# Side-chain preferences of a minibinder against an ArsR family regulator

A polar protein surface is a difficult thing to bind, because each group that gives up its water needs a suitable partner in return. The site examined here, on an ArsR family transcriptional regulator from Bacillales, mixes serines, glutamines and charged side chains with scattered nonpolar ones. The binder is a helical miniprotein of 64 residues. All structures and effects reported here come from a structural model, and although plausible, they have not been checked by experiment.

Target sequence: MNQTHPLRSEDIASYVKVMSDPTRLLILKLVSKKEYCVCQFVEMFEMSQPSISQHLKKLKSLQLIEETRRGQWRFYSLNTASNATDIVHAIIDQIPDQDEHYVDLINKERPVDCG

Starting binder sequence: MSERDRRADEDFGEYLKENPGIRKGLDEILEMYYWYVDVDESKLSPEQRKAYQAYSAFLAKYID

Predicted starting complex, target first:
Amino acid sequence: MNQTHPLRSEDIASYVKVMSDPTRLLILKLVSKKEYCVCQFVEMFEMSQPSISQHLKKLKSLQLIEETRRGQWRFYSLNTASNATDIVHAIIDQIPDQDEHYVDLINKERPVDCG
Amino acid sequence: MSERDRRADEDFGEYLKENPGIRKGLDEILEMYYWYVDVDESKLSPEQRKAYQAYSAFLAKYID
């Protein structure tokens, strides 16, 4: 559900807290560019599905990402309708596309092969 | 991958080896939902719900 009112300090604090995680920051940068499924994150981050899912749950619970269902697969993209959109971009735009960690993720990206 | 995330995966892996009932419940949830993000706990069996809650509580120690 989108919030169309001015952000309260407690809203901003929640967004900042969830984004203070390096993994979640990079997830947000990735999904700001295109959709990704869990299997792609697992391979790119070299993390287990439970750990990736936990990060995605935290982002989704604050409505920073949205899910699109395609068959049995779930794809995640940035929720541009959220009242958090400007603060998300203000933060992730500070990560240059040449960031060493971001480039490493992009180099590990593979086409969707979720079975 | 961050050191925190690496440790979480390592420790959770050991936890599952020591708790095969939890592992089984999580595997069953994955068969039903294909992921752990949008699980409707009210549709889980008691054993599956216990496994899901154990997973959430365990990883919350690392991924907050």

Each candidate is made from, and compared with, the working design, meaning the best sequence up to that point.

## Helices 1 and 3 at the target's Ser48 to Gln54 stretch

The first candidate combines Ala8Ser in helix 1 with Ala60Val in helix 3, replacing alanines that only graze target Ser51 and Gln54, respectively. The pair is computed to be unfavorable. No reliable bound arrangement emerges, so contacts cannot explain the loss, and neither change can be singled out.

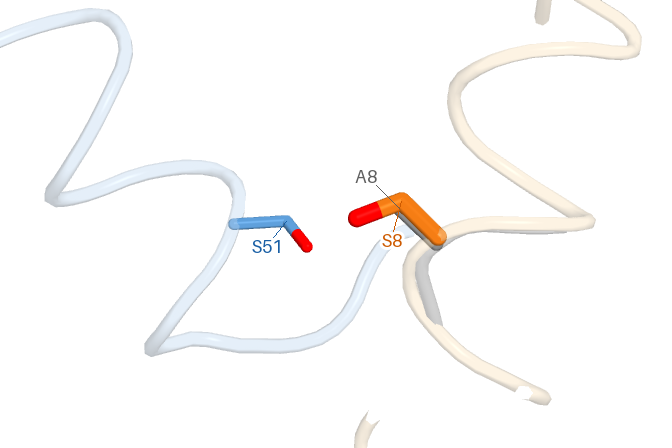
Ala8Ser beside target Ser51, with the old side chain in gray, the new one in orange and the target in blue. Throughout, dashed lines are the polar contacts of just the one model drawn; the text follows the consensus of the predictions, so the two can differ.

Asp9Asn alters a helix 1 residue that rests against target Ser48 and hydrogen bonds to its backbone, its side chain and target Ser51. This candidate is less likely to bind, by the model, and its placement on the target is uncertain. A carboxylate accepts hydrogen bonds through both oxygens, so it probably suits this cluster of donors better than an amide does.

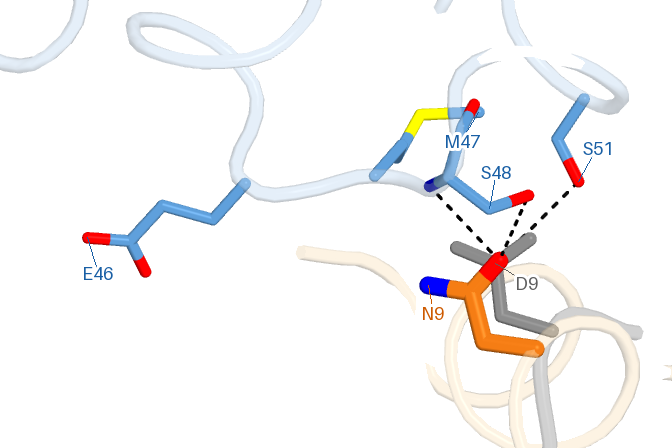
Asp9Asn with target Glu46, Met47, Ser48 and Ser51.

In helix 3, Leu59Ile reshapes a side chain lying against target Pro50 and Gln54. Predicted binding is essentially unchanged, and leucine stays. Isoleucine keeps only the Gln54 contact, while binder Ile63 gains a backbone hydrogen bond to target Gln54 and loses touch with target Lys58. These shifts may offset one another.

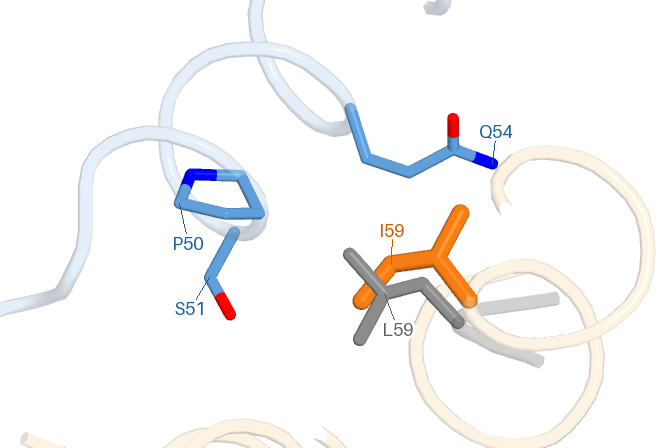
Leu59Ile with target Pro50, Ser51 and Gln54.

Asp9Gln and Leu59Ser together replace the aspartate bonded to target Ser48 and Ser51 and the leucine covering target Pro50 and Gln54. The combination is computed to be strongly unfavorable, and it yields no dependable complex. Losing the carboxylate and losing nonpolar surface could both contribute, in unknown shares.

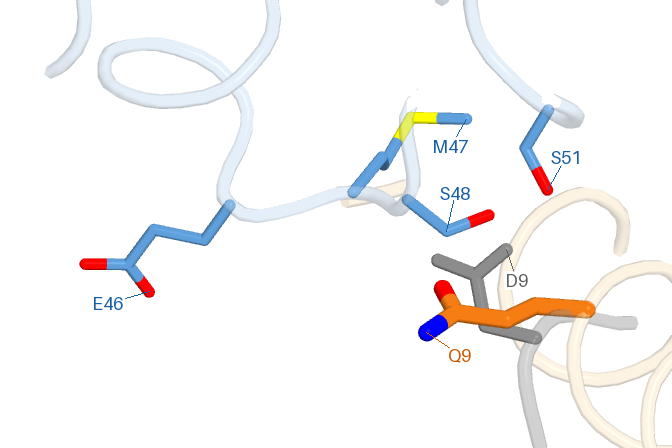
Asp9Gln with target Glu46, Met47, Ser48 and Ser51.

## Helix 3 and the tail near target Gln54 and Lys58

Another candidate pairs Tyr55Gln with Ala60Asn. The tyrosine lies on target Pro50 and hydrogen bonds to the target backbone at Pro50 and Gln54, whereas the alanine scarcely reaches Gln54. By the model, this candidate is more likely to bind, and it becomes the working design. Binder Gln55 retains only the Pro50 packing, but Asn60 hydrogen bonds to target Gln54 and Lys58. Binder Asp38 also meets target Arg74, and binder Ser56 gains a backbone hydrogen bond to target Gln54. The new bonds plausibly outweigh those lost, though this comparison does not separate the changes.

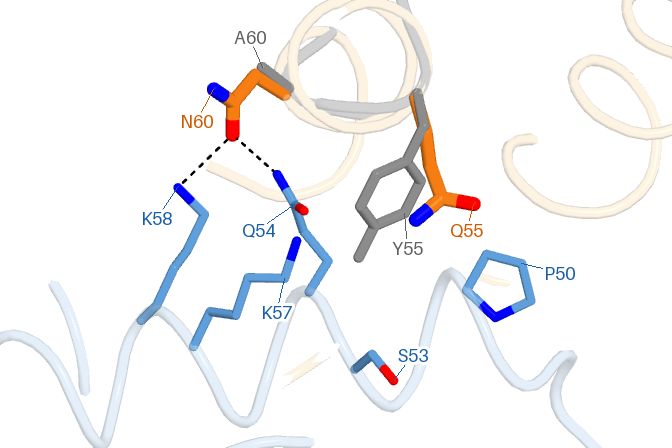
Tyr55Gln and Ala60Asn with target Pro50, Ser53, Gln54, Lys57 and Lys58.

Ser56Asp replaces the helix 3 serine whose backbone now bonds to target Gln54. The change is computed to be favorable and is carried forward. Aspartate hydrogen bonds to Gln54 through its side chain, although binder Asp38 loses its contact with target Arg74. The negative charge probably also suits nearby target Lys57.

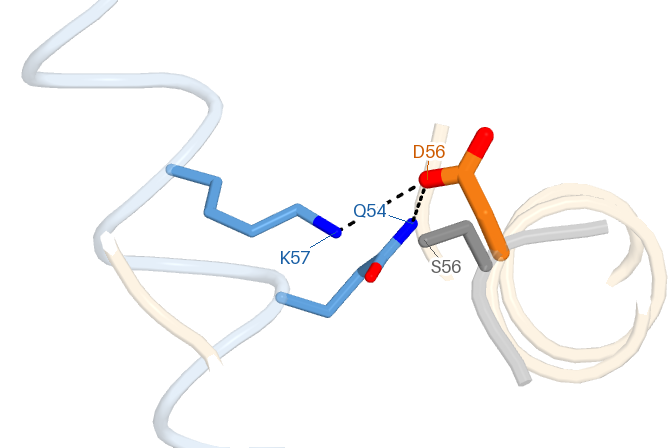
Ser56Asp with target Gln54 and Lys57.

At the binder's C terminus, Asp64Gln changes a residue whose backbone hydrogen bonds to target Arg24. The model finds binding about as likely as before, so aspartate remains. Glutamine only brushes target Arg24 and Lys58, suggesting that the terminal bond contributes little.

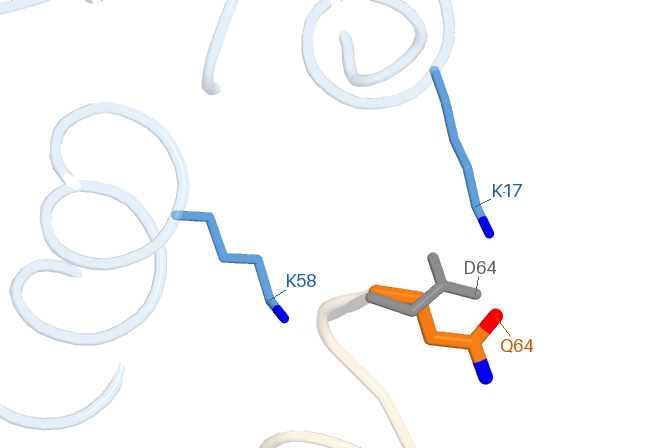
Asp64Gln with target Lys17 and Lys58.

Asn60Ala restores the starting residue in place of the amide bonded to target Gln54 and Lys58. The reversion is computed to be unfavorable. Alanine makes only marginal contact with Gln54, and binder Val37 comes away from target Tyr76. Because position 60 changes alone, the result supports a contribution from asparagine itself, most likely through its hydrogen bonds.

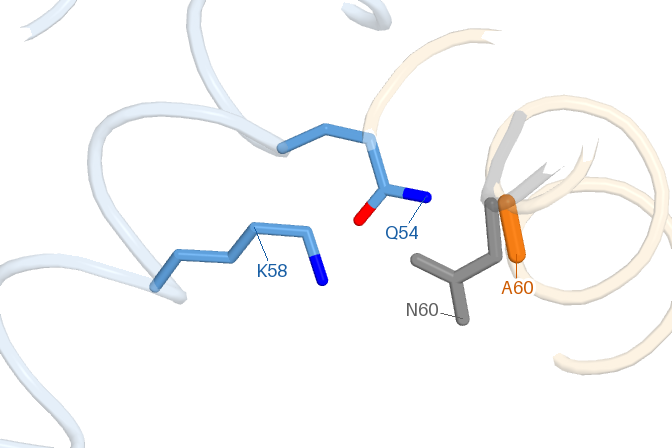
Asn60Ala with target Gln54 and Lys58.

## The central loop and the helices around it

Tyr34Phe removes the hydroxyl from a loop residue that, in the working design, lightly touches target Gln49 and Gln72. The computed effect is neutral, and the change is not kept. Phenylalanine settles against target Gln72 and Trp73, but this packing apparently brings no net benefit.

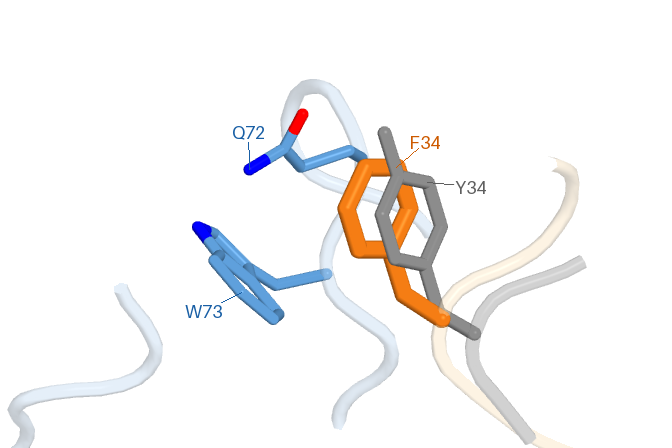
Tyr34Phe with target Gln72 and Trp73.

Trp35Asp and Asp56Lys are tested together. The loop tryptophan lies against target Val38, Cys39 and Gln49, and the helix 3 aspartate hydrogen bonds to target Gln54. This candidate is far less likely to bind, by the model, which cannot place it with confidence. A lysine at binder position 56 could be repelled by target Lys57, but the pair alone does not show which change is responsible.

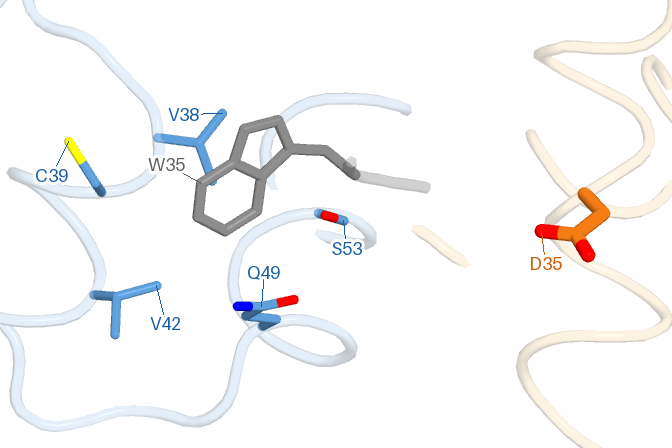
Trp35Asp, with the variant laid onto the earlier design's pose, near target Val38, Cys39, Val42, Gln49 and Ser53.

Asn60Tyr puts an aromatic ring in place of the helix 3 amide that bonds to target Gln54 and Lys58. It is computed to be highly unfavorable. Tyrosine hardly engages either partner, probably because its hydroxyl sits too far out on a bulky, rigid side chain to reproduce those bonds.

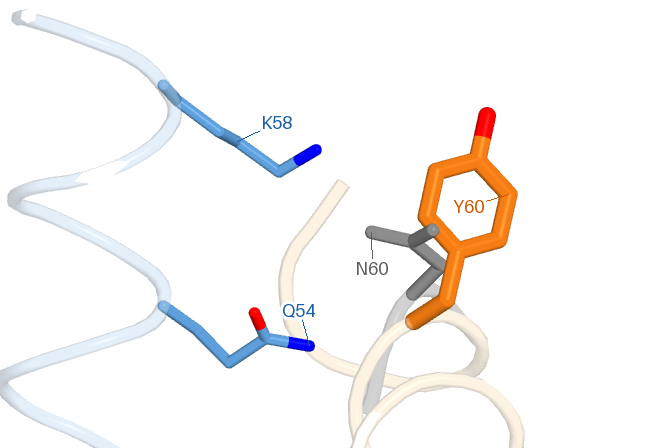
Asn60Tyr with target Gln54 and Lys58.

Leu59Phe enlarges the neighboring binder residue, which contacts target Pro50 and Gln54. Binding becomes much less likely, by the model. Phenylalanine keeps both contacts and adds target Ser51, but binder Phe12 loses its hold on Pro50. The ring may crowd the space where helices 1 and 3 converge on the proline.

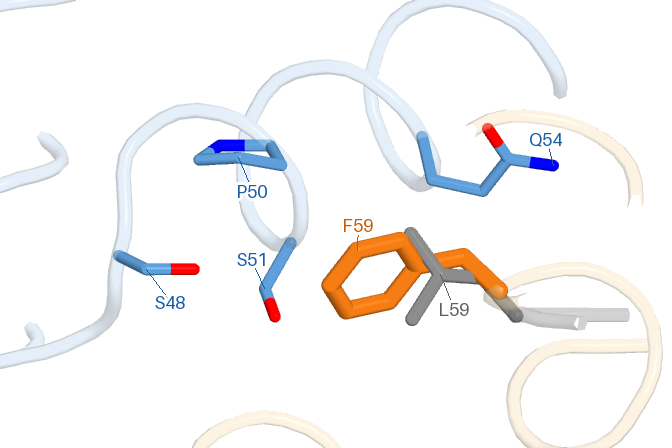
Leu59Phe with target Ser48, Pro50, Ser51 and Gln54.

Trp35Asp on its own replaces the loop indole resting on target Val38, Cys39 and Gln49. The change is computed to be strongly favorable and enters the working design. Aspartate still touches Val38 and hydrogen bonds to target Tyr76. New backbone hydrogen bonds also link binder Tyr36 to target Ser53 and binder Asp38 to target Arg74, suggesting that the smaller residue lets the loop seat more closely. The earlier paired loss therefore probably reflects Asp56Lys, alone or in combination.

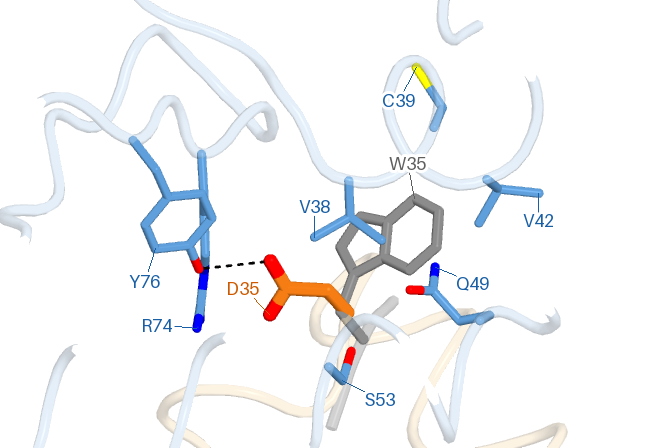
Trp35Asp with target Val38, Cys39, Gln49, Ser53, Arg74 and Tyr76.

Tyr34Phe is tried again in this altered loop, where the tyrosine leans on target Gln72 and its backbone bonds to target Gln49. The candidate is about equally likely to bind, by the model, and tyrosine is retained. Phenylalanine preserves both interactions, so the hydroxyl appears dispensable.

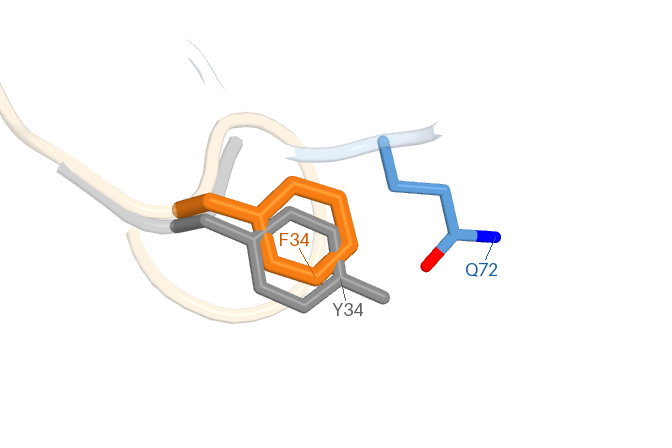
Tyr34Phe with target Gln72.

In helix 2, Leu30Glu introduces a charge where leucine sits against target Gln49. The prediction hardly moves, leaving the working design as it is. Glutamate hydrogen bonds to the same glutamine, apparently an even trade for the packing.

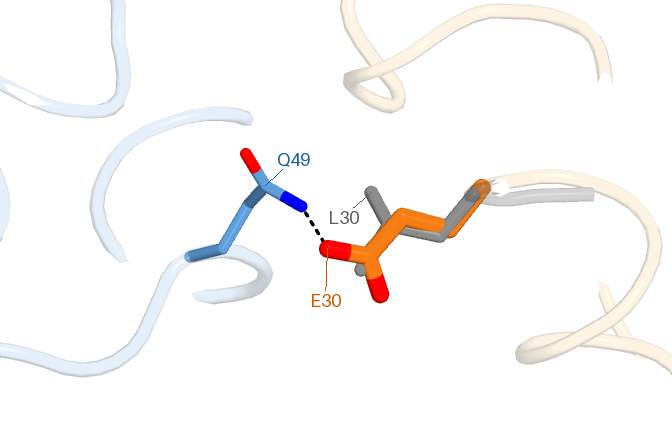
Leu30Glu with target Gln49.

Tyr36Asn shortens a loop residue that spans target Gln49, Pro50 and Ser53 and bonds to Ser53 through its backbone. By the model, the resulting binder is far less likely to bind. Asparagine merely skims Ser53, while binder Tyr34 parts from target Gln72 and binder Gln55 from target Pro50. The ring thus seems both to cover the target and to support surrounding contacts.

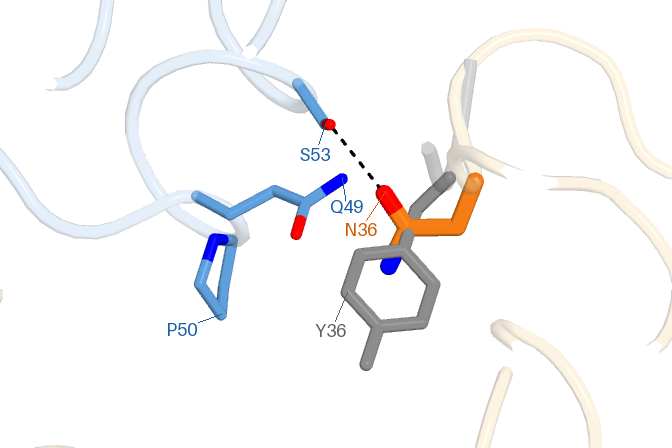
Tyr36Asn with target Gln49, Pro50 and Ser53.

## The interface as a whole

The best design of the series carries Trp35Asp, Tyr55Gln, Ser56Asp and Ala60Asn. It is far more likely to bind than the starting sequence, by the model, and its interface is predicted with confidence.

Final binder sequence: MSERDRRADEDFGEYLKENPGIRKGLDEILEMYYDYVDVDESKLSPEQRKAYQAQDAFLNKYID

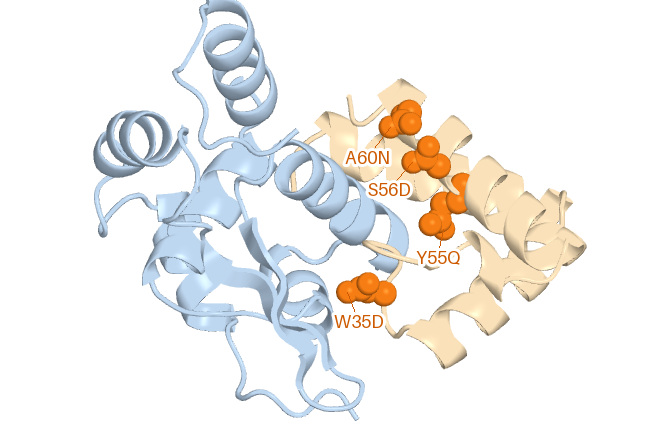
The whole final complex, with the target in pale blue, the binder in pale orange and the side chains that differ from the start as orange spheres.

The predictions favor a closely fitted nonpolar cover over target Pro50, formed by binder Phe12, Tyr36 and Leu59. Position 36 prefers its aromatic ring to a small amide, while position 59 suits a medium aliphatic residue, either leucine or isoleucine. Binder Arg4, Asp5, Val37, Asp38 and Ile63 supply further contacts, but like Phe12 they are never varied, so their preferences remain untested.

Around that cover, short polar side chains are favored. These are aspartate at binder position 9 for target Ser48 and Ser51, aspartate at 35 for target Tyr76, aspartate at 56 for target Gln54 and Lys57, and asparagine at 60 for target Gln54 and Lys58. Binder positions 30, 34 and 64 tolerate the changes tried, and the separate value of Gln55 is unresolved.

The predictions disfavor an amide at binder position 9, an aromatic ring at 59 or 60, alanine at 60, loss of the ring at 36 and, less certainly, a positive charge at 56.